Researcher: The target is a polyketide cyclase/dehydrase from Streptosporangiales, possibly one domain of it: MLPERRHARGRGSRMLPERRGGPVSGKKLIVEVAGIVEAPAAAVFDGLADALLPDGRRTGRFTVEDLPGHTSTVEVTDRAISFQGGWWYRGEWSVEPHPEGALLTHRVFNVAQWGRWGVPLANRFFIGFAGRTRKGFDENLAQLGRRLGCPARPV

The starting binder is an antibody Fv: VH: EVQLVESGAEVKKPGSSVKVSCKASGGTFFFSSFSWVRQAPGQGLEWMGGIILIMDLTNYAQKFQGRVTITADRSTSTVYMELSGLRSEDTAVYYCARWVGKAAGSVKELWGRGTLVTVSS VL: QSVLTQPPSASGTPGQRVTISCSGSSSNGGNLYFYWYQQLPGTAPKLLIYRNIERQSGVPDRFSGSKSGTSASLAISGLRSEDEADYYCATWDSSRRERVFGGGTKLTVL

In silico complex, binder last:
């Protein structure tokens, strides 16, 4: 069954059925993971950018070739980095100030368009994806903490 | 510099599975993608699938869909390929290849030496 | 499934130029990017050309790639005996989300 999830305002956005007037971002939150890094948000973002971005690129919108012949769009904003593939994947990384340092958040969305490029994927398609994303995030978080010389823990 | 170390040669019986590893050292593991490509004796190259680590996404060639699984362990910088339901025609050298597509245009792709998998009764 | 067709063999003499063709079967040739690989006997493939015309770092400029419609060519100028190898073209099949290799061309240096 292919559930039609409505978008929620703010974090964890949802996909509306069809292109009606709702929060028509066209993205449906699949998984959200977060951790606290005990360093200033600016330092955490710089460390994140070092790990995730090619050639030290820190600003703008550009493409990368993820596999030979396959490209994704990268967008780097103030304290956020996004990767968007040509089909369903959109991943967002953001860093916010937190009383213990910084909150690093990773959100993955399904952005498959209804009708033209394919039907939005059923939740069953993503079984196991959240666990793999959590595991990868925790590994990234630990590595970032080691690079910055500070504690980093999942929340 | 990045180096790729693959697991050693294996002899397998029909119907079994094989899991080949590819350990990467040096460079930024997470911004890489990896492909598995095989080559039967005297034959050409066949792409089996790949993984984009930053997205944790896999793609499999339709020929291998349902038999191949590609996974990664980021703590050890290792990518794995598991092929199930082995047949004699799966006898081949299995290569891992690491791809880094840079935003400014330059590209680097490195290949392992290959792992010979022999499937025989 | 997309098919990339290469001649099974090619030959040349030292110092000359040889070309190896690669024909795709896409009827409405889109934004196909072709990649070229060299495989010396007993070794792993090595990327020579990416995105039709770009050389990977360390590849001599006597190797060049080109594209016309759904077809691509690898040219090797100043042919040397060490260029004797198998050469493969490759592309990405976006509809199948998979990579496709050509059948390979065995280059002999006479």
């Amino acid at each position: 069954m292919l559930p039609e999830r409505r978008h929620a305002r703010g974090r964890g956005s949802r996909m509306l059925p069809e292109r009606r007037g709702g929060p028509v971002s066209g993205k449906k939150l699949i998984v959200e993971v977060a951790g606290i890094v005990e360093a200033p948000a600016a330092a955490v973002f710089d460390g994140l950018a070092d790990a995730l971005l090619p050639d030290g690129r820190r600003t703008g919108r550009f493409t990368v070739e993820d596999l030979p012949g396959h490209t994704s769009t990268v967008e780097v904003t103030d304290r956020a980095i996004s990767f968007q593939g040509g089909w369903w994947y959109r991943g967002e990384w953001s860093v916010e100030p937190h009383p213990e340092g910084a909150l690093l958040t990773h959100r993955v969305f399904n952005v498959a368009q209804w009708g033209r490029w394919g039907v939005p994927l059923a939740n069953r398609f993503f079984i196991g994806f959240a666990g793999r994303t959590r595991k990868g995030f925790d590994e990234n978080l630990a590595q970032l903490g080691r690079r910055l010389g500070c504690p980093a823990r999942p929340v | 510099e990045v180096q790729l170390v693959e697991s050693g040669a294996e002899v397998k019986k029909p119907g079994s599975s094989v899991k080949v590893s590819c350990k990467a050292s040096g460079g930024t593991f997470f911004f890489s993608s990896f492909s598995w490509v095989r080559q039967a004796p005297g034959q050409g190259l066949e792409w089996m699938g790949g993984i984009i680590l930053i997205m944790d996404l896999t793609n499999y060639a339709q020929k291998f869909q349902g038999r191949v699984t590609i996974t990664a362990d980021r703590s050890t910088s290792t990518v794995y390929m598991e092929l199930s339901g082995l047949r004699s025609e799966d006898t081949a050298v299995y290569y891992c290849a690491r791809w880094v597509g840079k935003a400014a245009g330059s590209v680097k792709e490195l290949w392992g030496r290959g792992t010979l998998v022999t499937v025989s009764s | 499934q997309s098919v990339l067709t290469q001649p099974p063999s090619a030959s040349g003499t030292p110092g000359q130029r040889v070309t190896i063709s690669c024909s795709g079967s896409s009827s409405n040739g889109g934004n196909l990017y072709f990649y070229w690989y060299q495989q010396l006997p007993g070794t792993a493939p090595k990327l020579l050309i990416y995105r039709n015309i770009e050389r990977q770092s360390g590849v001599p400029d006597r190797f060049s790639g080109s594209k016309s419609g759904t077809s691509a060519s690898l040219a090797i100028s100043g042919l040397r005996s060490e260029d004797e190898a198998d050469y493969y073209c490759a592309t990405w099949d976006s509809s199948r989300r998979e990579r496709v290799f050509g059948g390979g061309t065995k280059l002999t240096v006479l």

Where does it sit?

Modeller: Over the target's E65 to H70 stretch, the aromatics F83, W87, W88 and Y89, and helical surfaces around A51 and N140. All structures and outcomes here are computed, and none is measured. H: and L: mark the binder's heavy and light chains, numbered sequentially rather than by an antibody scheme; unprefixed residues are the target's. The parent is the best design so far.

Researcher: H:T28 grazes A51, H:F31 packs against P54 and V64, and H:E109 brushes P68. How do H:T28M, H:F31W and H:E109L affect recognition?

Modeller: Predicted recognition suffers greatly, and no reliable pose emerges. Tryptophan may be too bulky there, but the three changes cannot be separated.

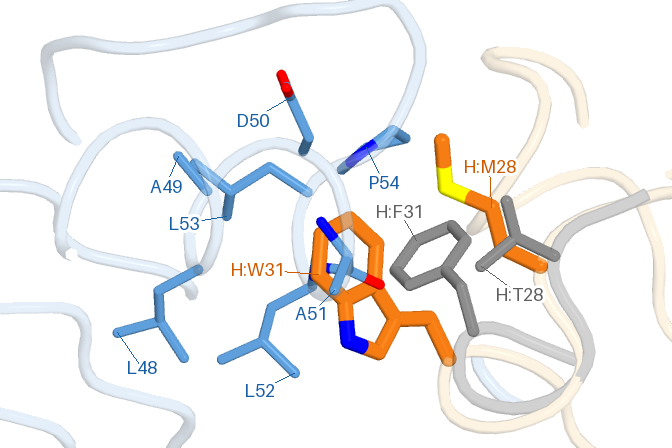
H:F31W and H:T28M, laid onto the parent's pose near A51, L52 and P54, with old side chains gray, new ones orange and target residues blue. Dashes in these pictures mark polar contacts in a single prediction; the discussion ignores those that don't recur across predictions.

Researcher: H:M55 rests on Y89 and H:A103 on F62, while H:W99 lies along E65, L67 and P68, hydrogen-bonding to the E65 backbone. True or false: the H:M55L, H:W99Y, H:A103V variant binds less tightly than the parent.

Modeller: True, it is predicted to bind far less tightly, again without a dependable pose. Tyrosine might not reproduce tryptophan's broad surface and backbone bond, though either other change could contribute.

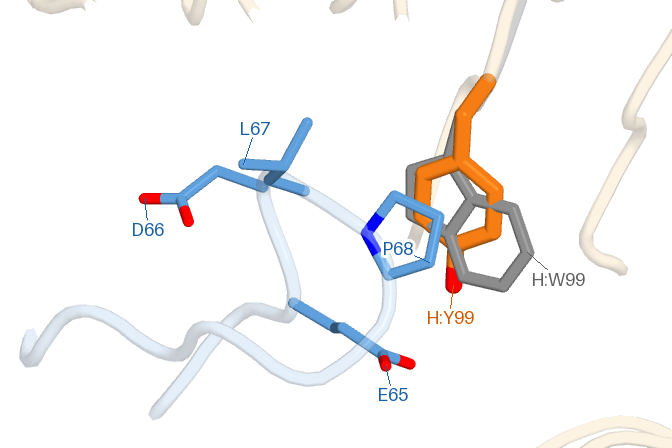
H:W99Y beside E65, D66, L67 and P68.

Researcher: H:F30 lies against N140 and Q143. Does H:F30Y help or harm, combined with H:M55L at Y89 and H:A103S at F62?

Modeller: The combination harms predicted binding badly. The tyrosine meets A51 and N140, the leucine F83 and Y89, and the serine only skims F62 to V64. Weaker packing at H:103 or leucine's branched shape could be responsible.

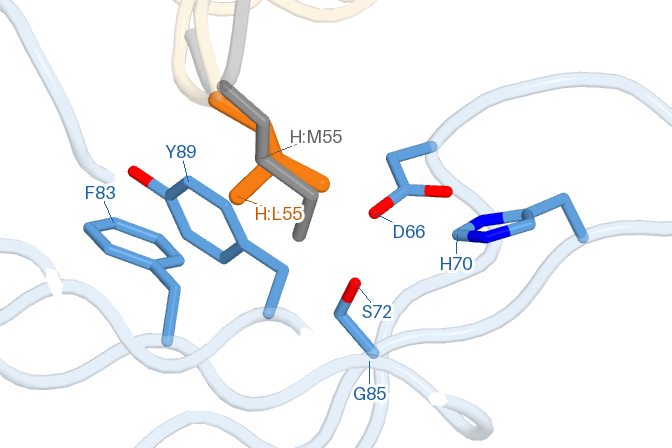
H:M55L among D66, F83 and Y89.

Researcher: Does binding get better or worse with H:F30Y, at N140 and Q143, plus H:T28S, at the edge of A51?

Modeller: Most likely neither, by the predictions. Serine still grazes A51, and tyrosine hydrogen-bonds to N140 but leaves Q143. Tyrosine seems tolerable, which points to the other two changes in the previous variant.

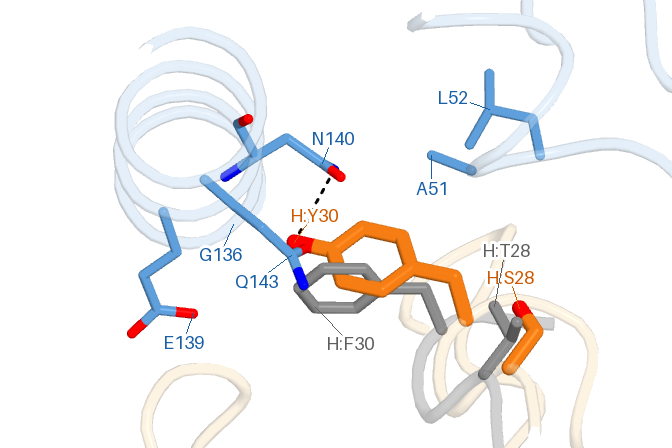
H:F30Y and H:T28S near A51, N140 and Q143.

Researcher: H:I54 touches F83, and L:S94 has no lasting target contact. What is the net effect of H:I54H with L:S94R?

Modeller: A net gain in predicted binding, so both enter the parent. Histidine contacts L52 as well as F83, while the arginine makes no stable contact. H:F30 gains A51, H:F31 gains L52, and H:R74 hydrogen-bonds to N140. The flat ring may fit better between those hydrophobic residues, although it is not tested alone.

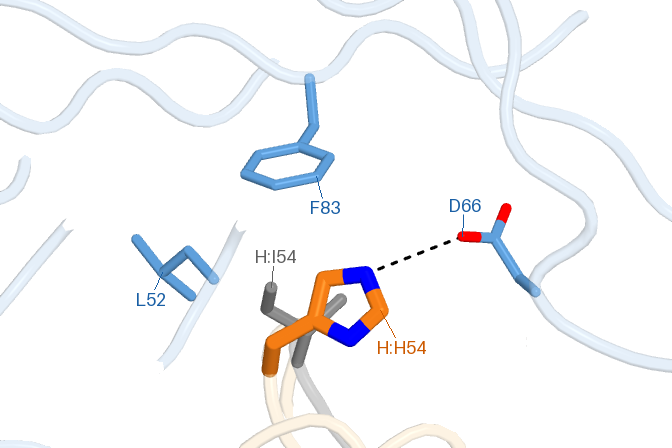
H:I54H with L52, D66 and F83.

Researcher: H:I52 sits against D66 and L67, and H:M55 against Y89. What would you anticipate from H:I52L with H:M55L?

Modeller: A decline in modelled binding. The leucines add H70 and F83 respectively, and H:H54 reaches D66, but L:Y35 loses its packing against G69. Shape may matter more in this loop than extra hydrophobic contact.

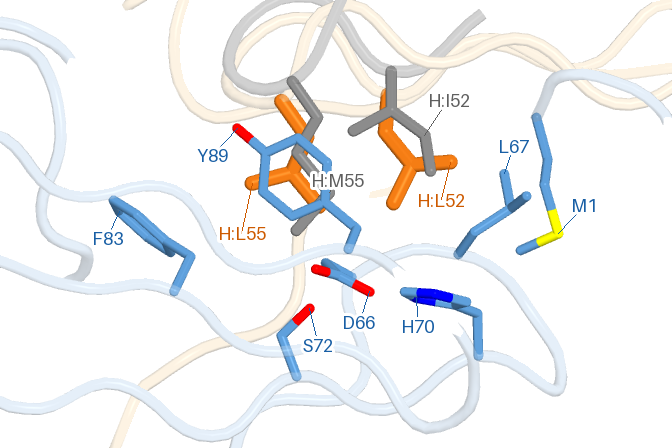
H:M55L and H:I52L near D66, L67, H70, F83 and Y89.

Researcher: H:F30 now touches A51, L52, W93 and N140, H:M55 touches Y89, and L:R97 lies on W87. What do H:F30Y, H:M55L and L:R97F do to recognition?

Modeller: Predicted recognition suffers, and the pose moves. Tyrosine bonds to N140 and gains Q143 but leaves L52 and W93, while H:R74 loses its N140 bond. Leucine adds F83, and phenylalanine keeps W87. H:M55L recurs in losing variants, making it a suspect.

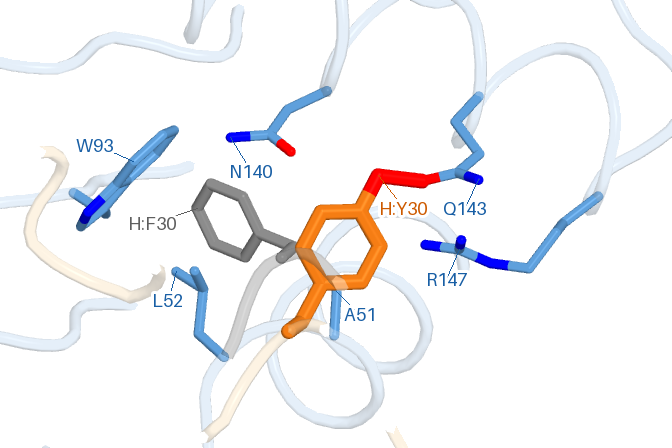
H:F30Y near A51, L52, W93, N140 and Q143.

Researcher: H:F31 leans on L52, and H:M55 on Y89. True or false: H:F31L with H:M55I weakens binding.

Modeller: True, predicted binding is much weaker, with no trustworthy pose to inspect. Both replacements remain hydrophobic, so the aromatic ring or the flexible, unbranched methionine may be what is missed.

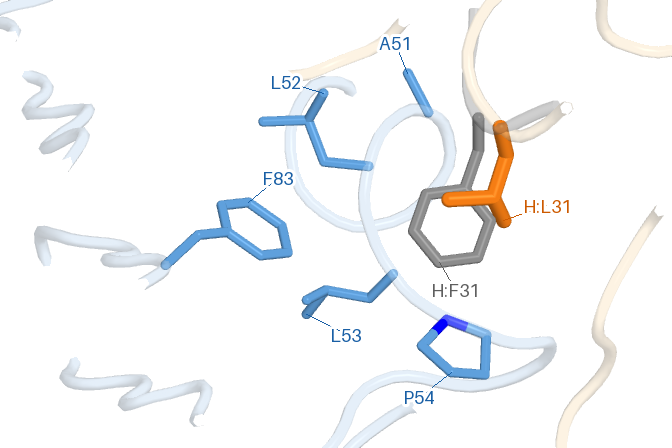
H:F31L near A51, L52 and P54.

Researcher: H:D56 skims the helix from F129 to G136, H:K102 hydrogen-bonds to the D50 backbone, and L:R99 contacts P68. Do H:D56G, H:K102V and L:R99T help or harm?

Modeller: They harm predicted binding. Glycine only brushes F129 and R132, valine brushes P54 and V64, and threonine loses P68. Valine's side chain cannot donate lysine's hydrogen bond, and the shorter reach at L:99 may add to the cost.

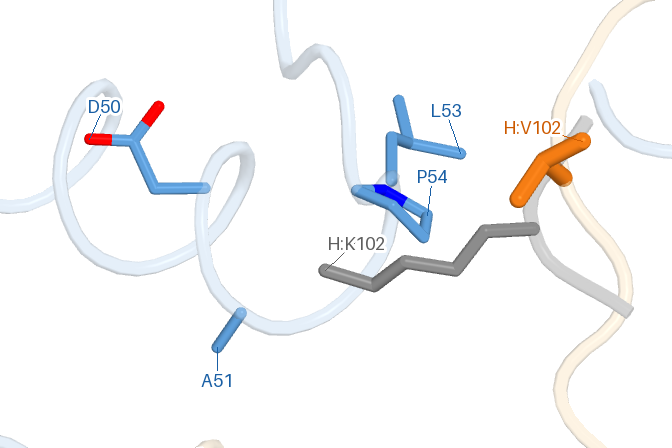
H:K102V near D50, A51 and P54.

Researcher: Is binding better or worse with H:F31L, at L52, together with H:M55E, at Y89?

Modeller: Far worse, the predictions suggest. Leucine contacts L52 and L53. Glutamate keeps Y89 and hydrogen-bonds to S72, but puts a negative charge beside D66, and H:R74 loses its N140 bond. Repulsion is plausible, though H:F31L also appears in the other large loss that pairs these positions.

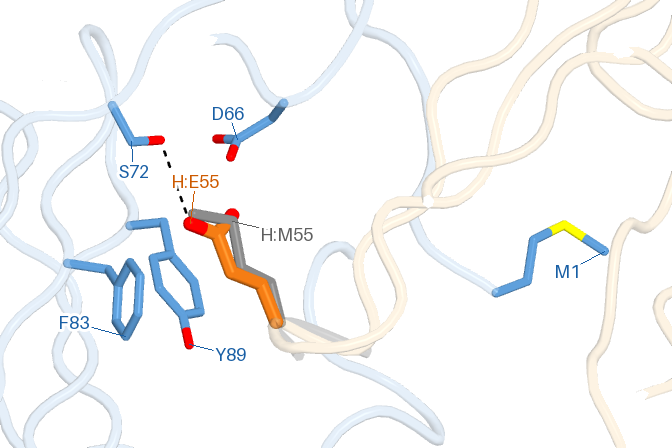
H:M55E among D66, S72, F83 and Y89.

Researcher: L:R51 forms a salt bridge with E65, and H:F30 spans A51, L52, W93 and N140. What is the net effect of H:F30Y with L:R51Y?

Modeller: A net loss in computed binding. L:Y51 hydrogen-bonds to E65 but cannot pair with its charge. H:Y30 retains only N140, bonding to it as H:R74 lets go, and L:Y35 loses packing against G69. Both the missing salt bridge and the reduced packing could matter.

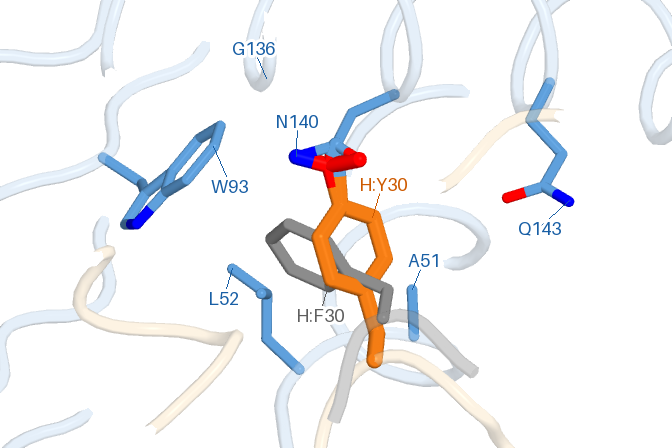
H:F30Y near A51, L52, W93 and N140.

Researcher: H:T58 brushes the target's L2 to E4, H:K102 bonds to the D50 backbone, and L:R97 covers W87. What would you expect from H:T58R, H:K102M and L:R97G?

Modeller: A steep decline in predicted binding. The new arginine sits near the like-charged R132, methionine trades the D50 bond for V64 packing, and glycine abandons W87. H:L57 also loses F129, and H:R74 its N140 bond. Each of the three changes has a plausible cost.

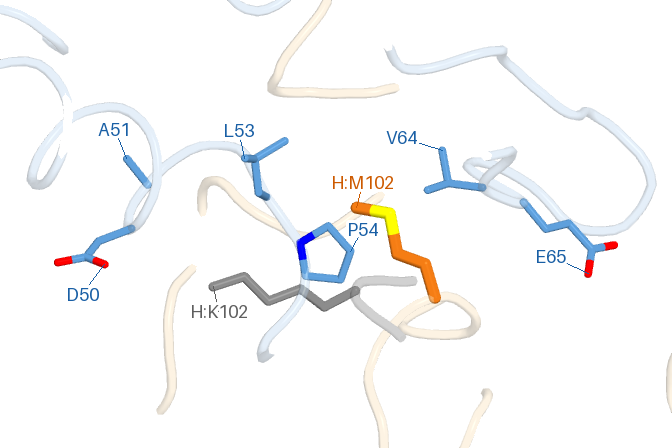
H:K102M near D50, P54 and V64.

Researcher: H:D56 lightly touches F129, R132, T133 and G136; H:V100 and L:L32 have no consistent target contact. How do H:D56N, H:V100G and L:L32D affect recognition?

Modeller: Predicted recognition improves, and all three join the parent. Asparagine still grazes the helix, the other two stay out of contact, and H:R74 actually loses its E139 salt bridge and N140 bond. The contacts don't explain this gain; an effect on loop shape is only a possibility.

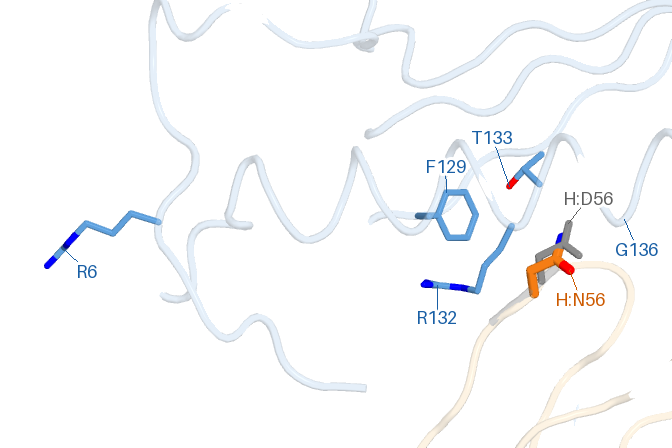
H:D56N near F129, R132, T133 and G136.

Researcher: H:M55 now nestles against D66, F83 and Y89, and L:R99 against P68. True or false: H:M55I with L:R99L binds less tightly.

Modeller: True, much less tightly in the prediction. Leucine keeps P68, but isoleucine retains only Y89 and the pose shifts. Despite some new contacts, H:L57 loses Y89, L:Y35 its G69 packing, and L:W92 loses H70. Branching close to the backbone may fit poorly at H:55.

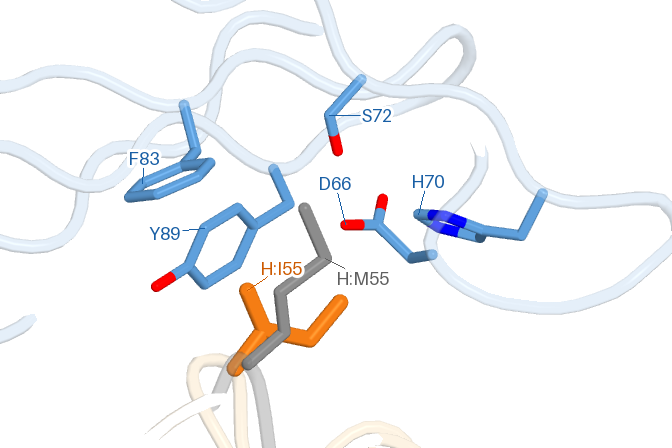
H:M55I among D66, F83 and Y89.

Researcher: H:F30 touches N140, H:T58 has no regular contact, and H:K102 both bonds to the D50 backbone and forms a salt bridge with D55. Do H:F30Y, H:T58P and H:K102V help or harm?

Modeller: They harm modelled binding. Tyrosine meets W93 and N140, while proline and valine hold no lasting contact. H:M55 loses D66 and H:L57 loses F129. Removing lysine's two polar links is a likely cause, though proline could also distort its loop.

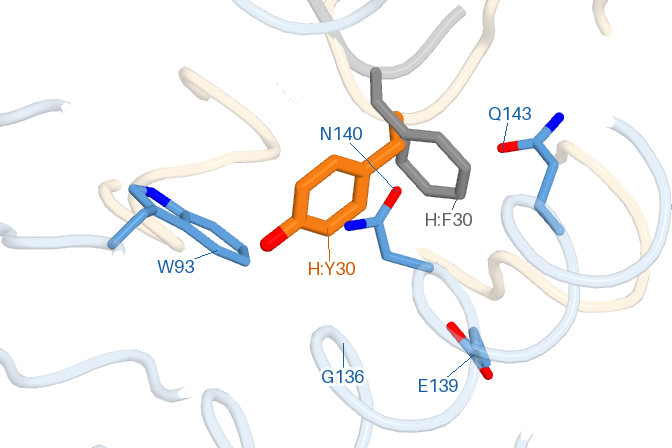
H:F30Y near W93, N140 and Q143.

Researcher: H:F30 rests on N140, and L:R99 on P68. Does the variant with H:F30L and L:R99M gain or lose in binding?

Modeller: Most likely neither; predicted binding is about level, and the parent stays. Leucine contacts A51 and N140, and methionine keeps P68, with small gains and losses elsewhere. Apparently packing can suffice here, without a ring at H:30 or a charge at L:99.

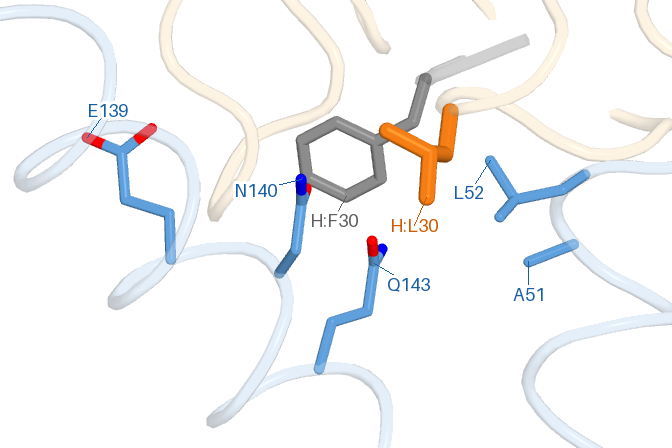
H:F30L near A51, N140 and Q143.

Researcher: Which design is best overall?

Modeller: The one carrying H:I54H, H:D56N, H:V100G, L:L32D and L:S94R. It is predicted to bind far better than the start, with a moderately confident interface: VH: EVQLVESGAEVKKPGSSVKVSCKASGGTFFFSSFSWVRQAPGQGLEWMGGIILHMNLTNYAQKFQGRVTITADRSTSTVYMELSGLRSEDTAVYYCARWGGKAAGSVKELWGRGTLVTVSS VL: QSVLTQPPSASGTPGQRVTISCSGSSSNGGNDYFYWYQQLPGTAPKLLIYRNIERQSGVPDRFSGSKSGTSASLAISGLRSEDEADYYCATWDRSRRERVFGGGTKLTVL

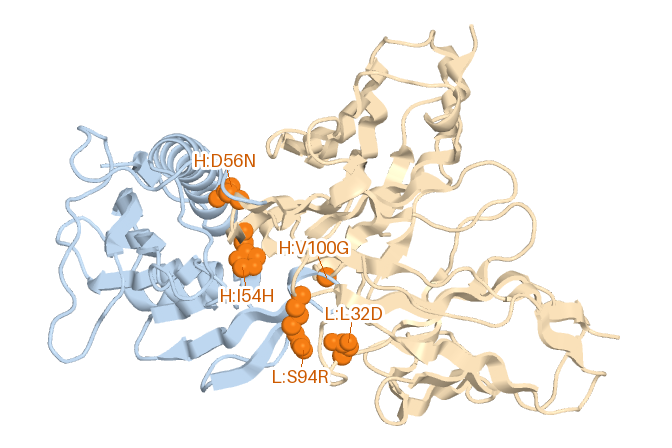
The whole final complex, with the target pale blue, the binder pale orange and side chains that differ from the start as orange spheres.

Researcher: What does this target want from a binder?

Modeller: The predictions favor a close fit around E65 to H70. H:W99 and H:S33 hydrogen-bond to its backbone, H:I52 packs against it, and L:Y35, L:R51 and L:W92 add aromatic and polar contacts. On the neighbouring hydrophobic surface they favor phenylalanine at H:31, histidine at H:54, flexible methionine at H:55 and leucine at H:57. Lysine at H:102 suits D50 and D55, and long side chains at L:97 and L:99 reach W87 and P68. H:30 appears more forgiving.

They disfavor branched or acidic replacements for H:M55, losing the positive charges at H:102 or L:51, and adding one beside R132. Every variant replacing H:F31, H:M55 or H:K102 is predicted to do worse, but changes always come in groups, so each preference remains an inference.